User: What kind of target is this, and where does the nanobody sit on it?

Target: MTTKKRTYKSRNTGLFYGYLKRIPGYDPAEVETIKGGVIESFLIGKYGVAHGRRVGLSSLTDAEYNELLADLKRQVNVATDTDRLKAELNEKAVRKDWYHRIFKQLSRIGVSTNNGYDDVNRHIRGLPISRGRVLPAISLDELPELFKAICSYCDNILKKQRKEQAIAERN

Starting nanobody: QLQLVESGGGLVQAGGSMRLSCAASGSISDYSIGWHRQAPGKQRELVAAILLVLTNYDDSVKGRFTISRDNTKNTVYLQMNSLKVEDTAVYYCARNDGKGGEYKSYWGQGTQVTVSS

Predicted starting complex, target first:
């Protein structure tokens, strides 16, 4: 923390993260994005049009933090019992499965996800089916056809590389 | 560049209903997506926000407006019921990116909603 003494010493931020992790569709890789959105949504509901600067939990008063935690708890508890929750979790799981298949194909031609999706997106934007979109913008319904296009794309690149290697070995 | 495109606005009689759509060219799955509105001569105000299954509403629209998302179409909706003349505004969707401790907002071009008495 930026201060020597925590002004929220009586708070249990573990409870906040505990509820955050229970949000249906929660992705641990996106914790900062999701946390920021939860805080922003709360401030919107409480203060209306005037958004504060992006701040962490430590910038909230104790009253604000307690209200945020209660609202988050209430919504998470309601959401665990709804069909929308099941649909959201299923969609993310199906999308993640398609991404795994796509990444596996692209890895055959040396494309990595170690630094995020930039390399993947560069290749995907070049395919006609993408129409210049990046992977997260491709609808779930389109992912099977994108995958087929990526398989063909990768096969063609590998075929070209084998031809080039064969030529280089003769010389 | 993330592009957000609003649609569905128009003219409607007070008491009527309308559904706005916001289609995104980039990821919205883990981001807070909000519907905002700006009436003539007024500041832009947030109306509703959705993050995953979580929703928040301005008090003036609670019970009348419903924000929702269709992840298969990468689209966010605002269902507006029991419309009032004071709901007249240009409606914008926005994605807020809170990574790195700094918010960056991406805005659509807006769609006009006019509620006549």
């Amino acid at each position: 923390m930026t201060t020597k003494k925590r002004t929220y010493k009586s708070r249990n931020t573990g409870l906040f993260y505990g509820y955050l992790k229970r949000i249906p569709g929660y992705d641990p890789a996106e914790v900062e994005t999701i946390k920021g959105g939860v805080i922003e949504s709360f401030l919107i509901g409480k203060y209306g049009v005037a958004h504060g600067r992006r701040v962490g939990l430590s910038s909230l008063t104790d009253a604000e933090y307690n209200e945020l935690l209660a609202d988050l708890k209430r919504q998470v508890n309601v959401a665990t019992d709804t069909d929308r929750l099941k649909a959201e979790l299923n969609e993310k799981a199906v999308r993640k499965d398609w991404y795994h298949r796509i990444f596996k194909q692209l890895s055959r031609i040396g494309v990595s996800t170690n630094n995020g999706y930039d390399d993947v997106n560069r290749h995907i934007r070049g395919l006609p089916i993408s129409r210049g979109r990046v992977l997260p913008a491709i609808s779930l319904d389109e992912l099977p056809e994108l995958f087929k296009a990526i398989c063909s794309y990768c096969d063609n690149i590998l075929k070209k590389q084998r031809k080039e290697q064969a030529i280089a070995e003769r010389n | 560049q993330l592009q957000l495109v609003e649609s569905g606005g128009g003219l409607v009689q007070a008491g009527g209903s309308m559904r706005l759509s916001c289609a995104a060219s980039g990821s919205i799955s883990d981001y807070s997506i909000g519907w905002h509105r700006q009436a003539p001569g007024k500041q832009r105000e947030l109306v509703a926000a959705i993050l995953l299954v979580l929703t928040n509403y301005d008090d003036s629209v609670k019970g009348r407006f419903t924000i929702s998302r269709d992840n298969t179409k990468n689209t966010v909706y605002l269902q507006m019921n029991s419309l009032k003349v004071e709901d007249t505004a240009v409606y914008y969707c926005a994605r807020n990116d809170g990574k790195g401790g700094e918010y960056k907002s991406y805005w659509g071009q807006g769609t006009q909603v006019t509620v006549s008495s």

Model: The target is a DUF1018 domain-containing protein from Parabacteroides. The site centres on the helix carrying target T33, I34, E40, S41 and I44, with neighbouring loops and a helical stretch around Q75. Both chains are numbered sequentially, without an antibody scheme. All structures and binding outcomes here are predictions, with no measurements behind them. Each round is compared with the parent, the best design so far.

User: Does the L52F variant still hold onto the target as well as before?

Model: No, it is predicted to hold on far less well. In the parent, CDR2 residue L52 rests against target I23, G25 and I34. With phenylalanine there, the binder cannot be placed reliably, so its new contacts are unknown. The rigid ring may be too bulky for a space that suits leucine.

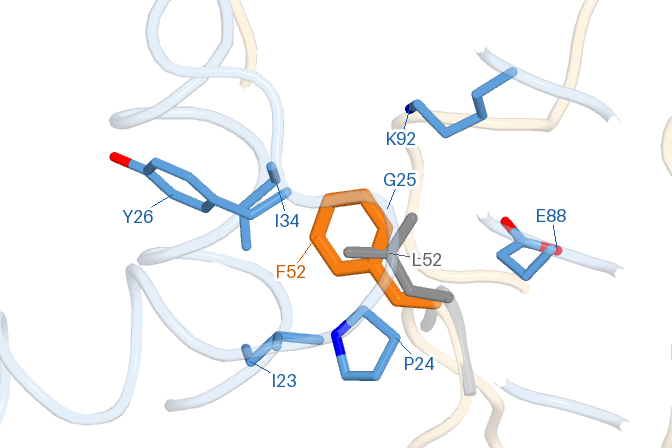
L52F is overlaid on the parent's pose near target I23, G25 and I34, with the old side chain gray, the new one orange and target residues blue. The close-ups each come from a single predicted structure, whose polar contacts are dashed; the text goes by what most predictions agree on, which may be fewer bonds.

User: Does the N96H variant bind more tightly than the parent?

Model: Yes, far more tightly in the prediction. In CDR3, N96 hydrogen-bonds to target E40, whereas H96 lies against target I44. The binder shifts, bringing its D30, L54 and K99 against target I34, L72 and E32 respectively, while K99 loses a salt bridge to target E30. The added nonpolar contact plausibly outweighs the lost polar bonds. N96H is carried forward.

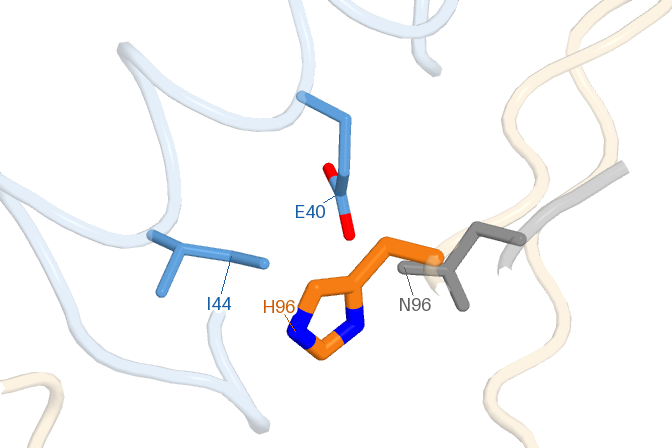
N96H is shown with target E40 and I44.

User: Tell me whether the G101L variant gains or loses affinity.

Model: It loses a great deal of predicted affinity. G101 in CDR3 forms a backbone-to-backbone hydrogen bond with target V55, but leucine finds no lasting contact. The pose moves, and despite gains elsewhere, binder S32 loses its hydrogen bond to target S41 and binder W107 leaves target V49. Glycine may allow a loop shape that leucine disfavors.

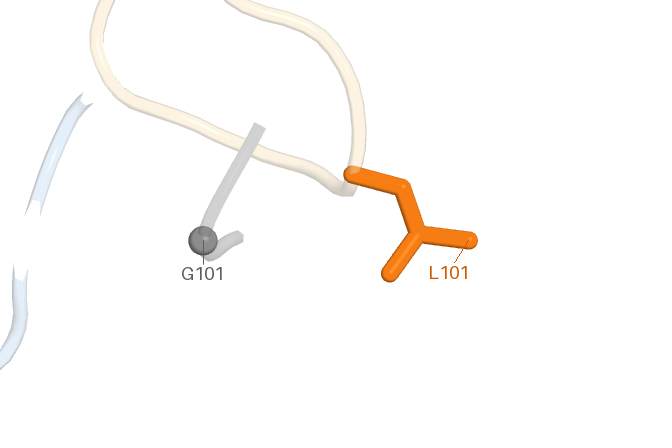
G101L is shown with the parent laid onto the new pose and no target residue near enough to draw.

User: Determine whether binding rises after A49V+K99H+G101Q.

Model: No, predicted binding falls. Binder V49 makes fuller contact with target S41 than alanine does, but H99 only grazes target E32, where lysine sits snugly. Q101 gives up the backbone bond to target V55, and the pose shifts. That echoes G101L, although the three substitutions cannot be judged separately.

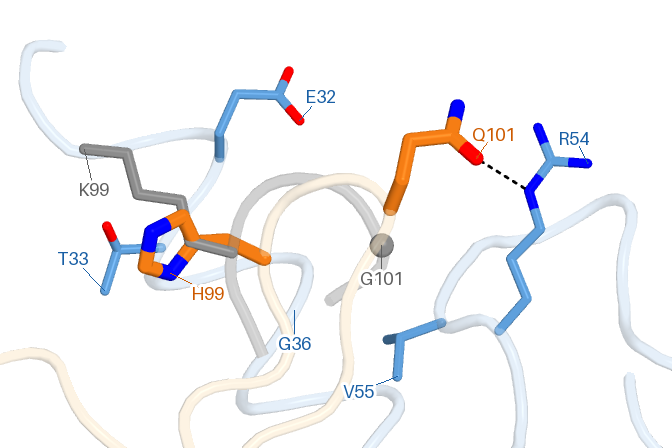
K99H+G101Q is shown with target E32, T33, G36, R54 and V55.

User: Is binding better after S32L, or not?

Model: Not better; it is computed to be far worse. S32 in CDR1 touches target G37 and hydrogen-bonds to target S41. Leucine meets target E40 and S41 but has no hydroxyl for that bond. The binder shifts, separating its L54 from target L72 and its H96 from target I44. In this parent, making room for leucine seems to undo contacts that came with N96H.

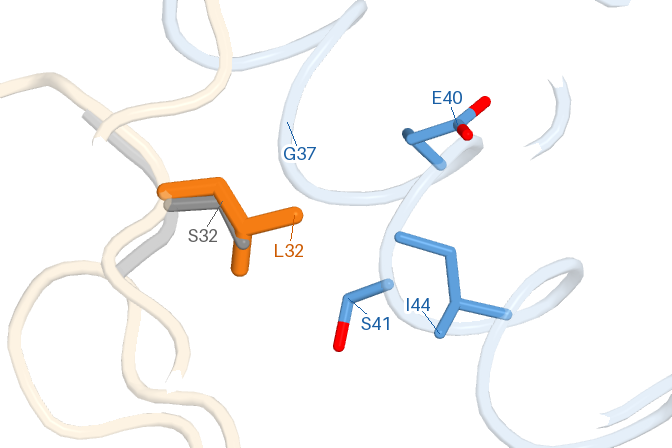
S32L is shown with target G37, E40, S41 and I44.

User: Does S32Y+L54Y+G101K hold on as well as the parent?

Model: No, its modelled hold is much weaker. Binder Y32 spreads across target E40, S41 and I44, while Y54 leaves target I23 but gains neighbours and a hydrogen bond to target D71. Meanwhile K101 loses the bond to target V55, and binder H96 and W107 part from target I44 and V49. The tyrosines' wider reach apparently fails to offset those losses.

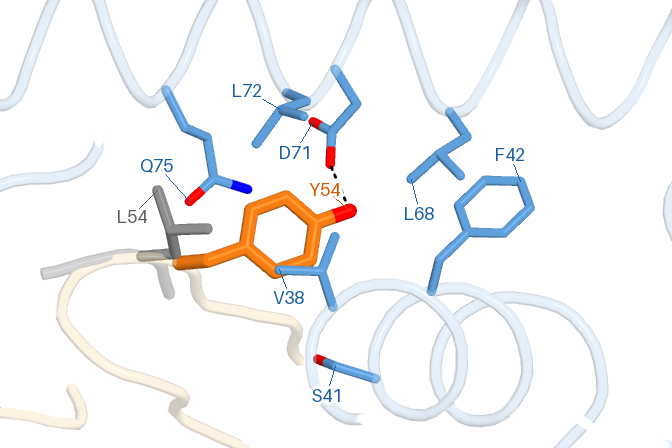
L54Y is shown with target V38, S41, D71, L72 and Q75.

User: Does the Y103V variant bind more tightly than the parent?

Model: Yes, it is expected to bind more tightly. Y103 in CDR3 hydrogen-bonds to target E40 and touches target I44. Valine simply rests against E40, and binder L51 also loses touch with target I34. These contacts do not explain the gain, though a smaller side chain might ease crowding. Y103V joins N96H in the parent.

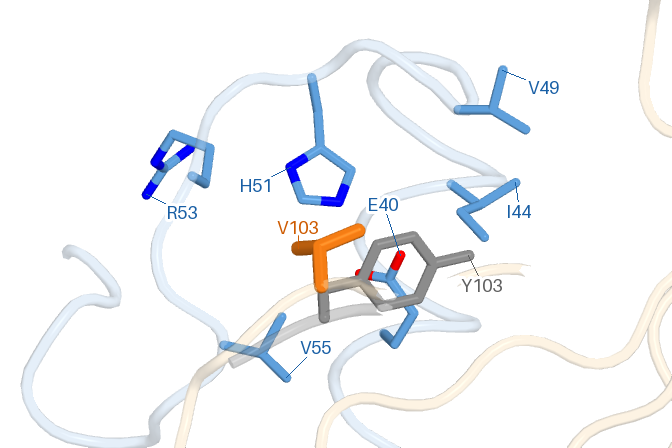
Y103V is shown with target E40, I44 and V55.

User: Does D30P+T55D+G101K gain or lose affinity?

Model: It loses affinity by a large predicted margin. Binder P30 removes a negative charge near target D27 and E30, and contacts target E30, T33 and I34. However, D55 loses the backbone hydrogen bond that T55 makes to target Q75. K101 keeps its bond to target V55 this time, so that bond alone is no guarantee. Proline's rigidity or either new charge could contribute.

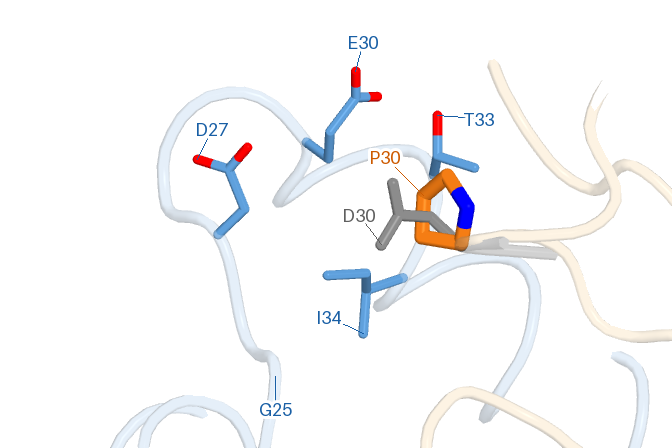
D30P is shown with target D27, E30, T33 and I34.

User: Determine whether binding rises after D30Y+S32L+G98V.

Model: Yes, predicted binding rises. Binder D30 faces like charges on target D27 and E30, whereas Y30 hydrogen-bonds to D27 and lies against target E30 and I34. V98 nestles against target G36, E40 and V55, which glycine hardly reaches. L32 trades target G37 for E40 and S41.

S32L alone does badly in an earlier parent, so its companions may compensate, or Y103V may have changed its surroundings. No single substitution can take the credit, and all three are carried forward.

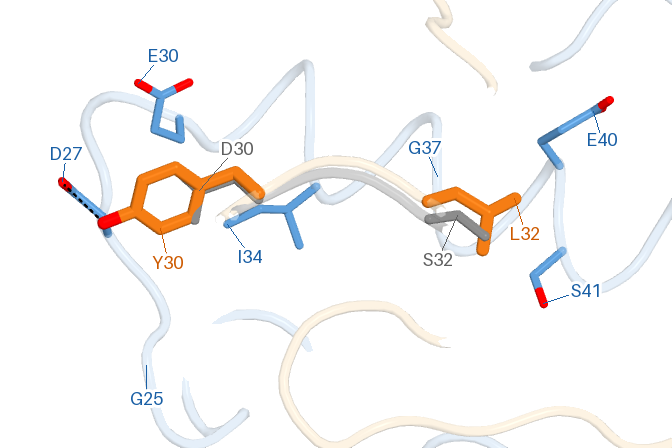
D30Y+S32L is shown with target D27, E30, I34, E40 and S41.

User: Is binding better after Y30S+T55G+G100Q, or not?

Model: Not better; the prediction is about unchanged. Binder S30 loses the bond to target D27 but still touches target E30 and I34. G55 retains the backbone bond to target Q75, which needs no side chain, and Q100, like glycine, only brushes target R54. This suggests that a ring at binder position 30 is optional. The parent stays.

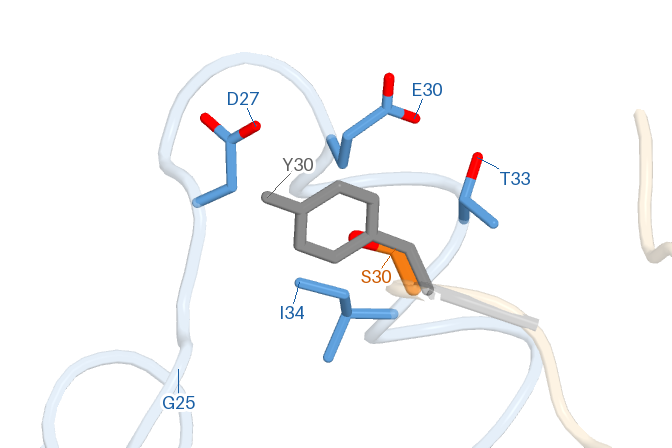
Y30S is shown with target D27, E30 and I34.

User: Does Y31H+L32T+V53Y still hold onto the target as well as before?

Model: No, it is predicted to hold on less well. Binder H31 and Y53 keep their predecessors' partners, target T33 and P24. T32 gains a hydrogen bond to the backbone of target G37 but leaves target E40, and binder N56 loses a hydrogen bond to target S41. Those losses along the helix may matter, but the cause is not isolated.

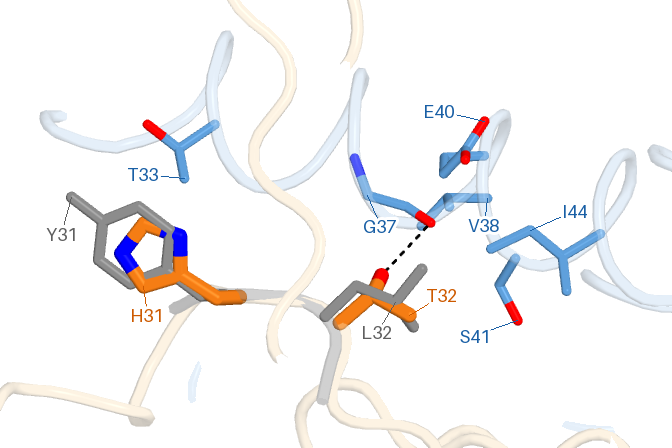
Y31H+L32T is shown with target T33, G37, E40 and S41.

User: Does Y30H+L51Y+L54M bind more tightly than the parent?

Model: No, less tightly in the model. Binder H30 keeps tyrosine's neighbours without its hydrogen bond to target D27. Y51 stays against target G37 and V38 but loses I34, while M54 meets target I23, L72 and Q75 just as leucine does. A poorer fit in this largely nonpolar patch is one possible reason.

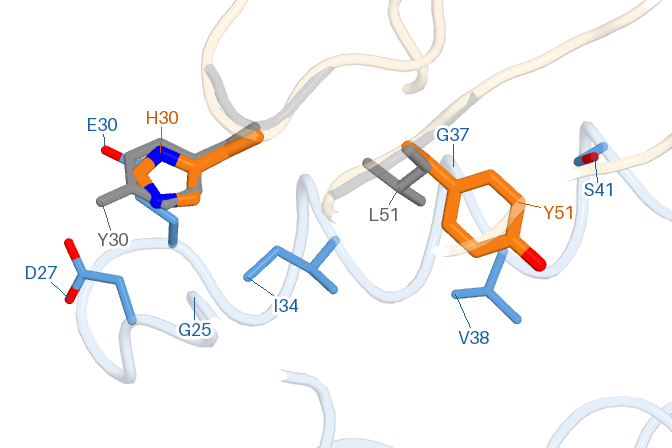
Y30H+L51Y is shown with target D27, E30, I34, G37 and V38.

User: Tell me whether the Y30W variant gains or loses affinity.

Model: Neither; predicted affinity is about the same. Tryptophan covers target D27, E30 and I34 as tyrosine does, without the hydrogen bond to D27. That bond therefore looks dispensable, and the larger ring brings no evident benefit. The parent keeps Y30.

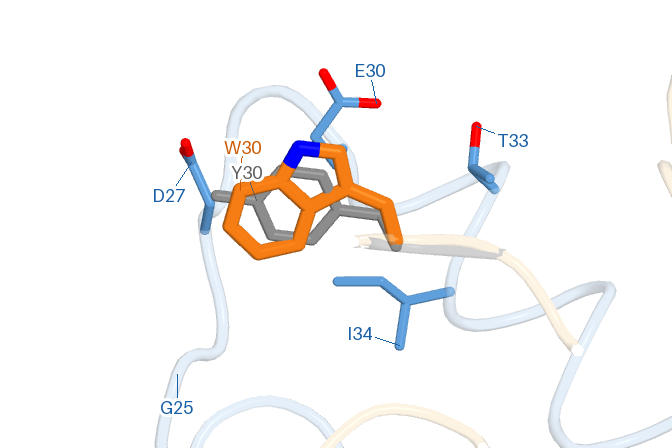
Y30W is shown with target D27, E30 and I34.

User: Determine whether binding rises after N56Q.

Model: No, computed binding stays roughly flat. N56 in CDR2 hydrogen-bonds to both the backbone and side chain of target S41. Glutamine offers the same amide one carbon farther out and makes both bonds, which probably explains the tie. N56 remains.

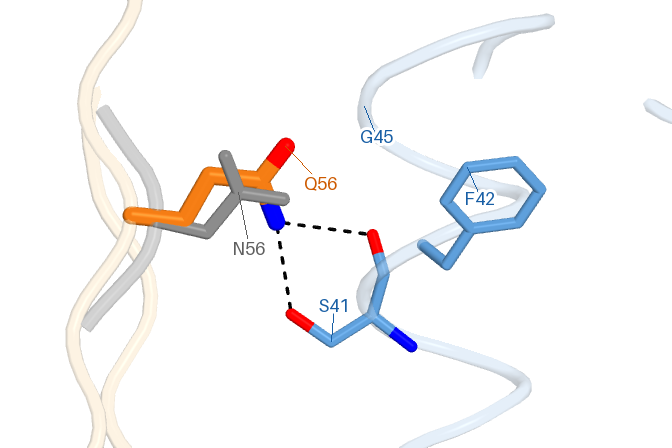
N56Q is shown with target S41, F42 and G45.

User: Is binding better after V103T, or not?

Model: Not better; it is predicted to be essentially unchanged. Binder V103 touches target E40 and V55. The similarly shaped threonine loses the V55 contact but hydrogen-bonds to E40, apparently an even trade. V103 stays.

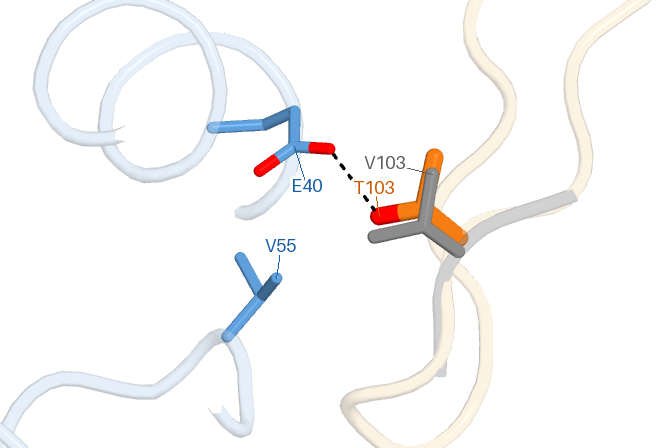
V103T is shown with target E40 and V55.

User: Does the N56R variant hold on as well as the parent?

Model: Yes, about as well in the prediction. Arginine keeps both hydrogen bonds to target S41 and adds a salt bridge to target D71. However, binder L51 loses target I34 and binder L54 loses target L72, which may cancel any benefit. The parent is retained.

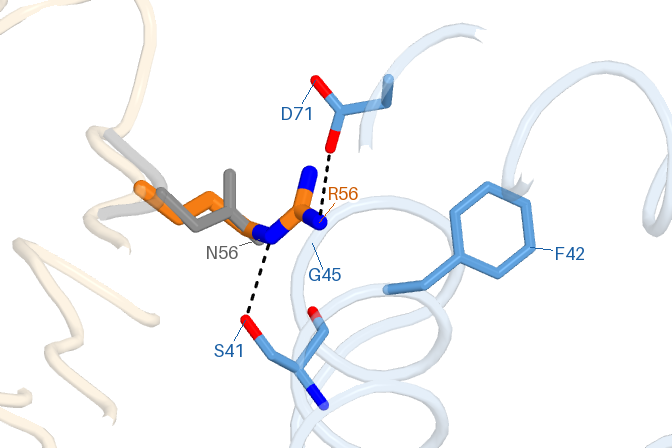
N56R is shown with target S41, F42, G45 and D71.

User: Which design comes out best overall?

Model: The one carrying D30Y+S32L+N96H+G98V+Y103V. It is predicted to bind far better than the start, and its interface is modelled with confidence.

Its sequence is: QLQLVESGGGLVQAGGSMRLSCAASGSISYYLIGWHRQAPGKQRELVAAILLVLTNYDDSVKGRFTISRDNTKNTVYLQMNSLKVEDTAVYYCARHDVKGGEVKSYWGQGTQVTVSS

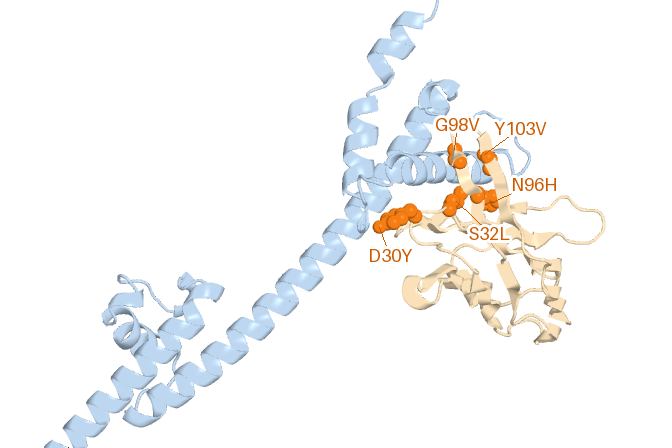
The whole complex shows the target in pale blue and the binder in pale orange, with side chains that differ from the start as orange spheres.

User: What does this target want from a binder?

Model: The predictions favor leucines at binder positions 51, 52 and 54, covering target I23, I34, V38 and L72. Nearby, binder position 55 bonds to target Q75 through its backbone, and position 56 suits a hydrogen-bonding partner for target S41, whether asparagine, glutamine or arginine.

In CDR3, they favor H96 against target I44, a small branched residue at 103 beside target E40, and G101 pairing with the backbone of target V55. Binder Y30, L32 and V98 are favored as a group. Position 30 faces an acidic patch and accepts several uncharged side chains, while bulk at 32 appears to depend on its surroundings.

The predictions argue against aromatic rings in place of the CDR2 leucines and against replacing G101, although only L52F and G101L test these points alone. They also caution against choosing a substitution just for an extra hydrogen bond or salt bridge, since such additions can cost close contacts elsewhere and leave predicted binding no better.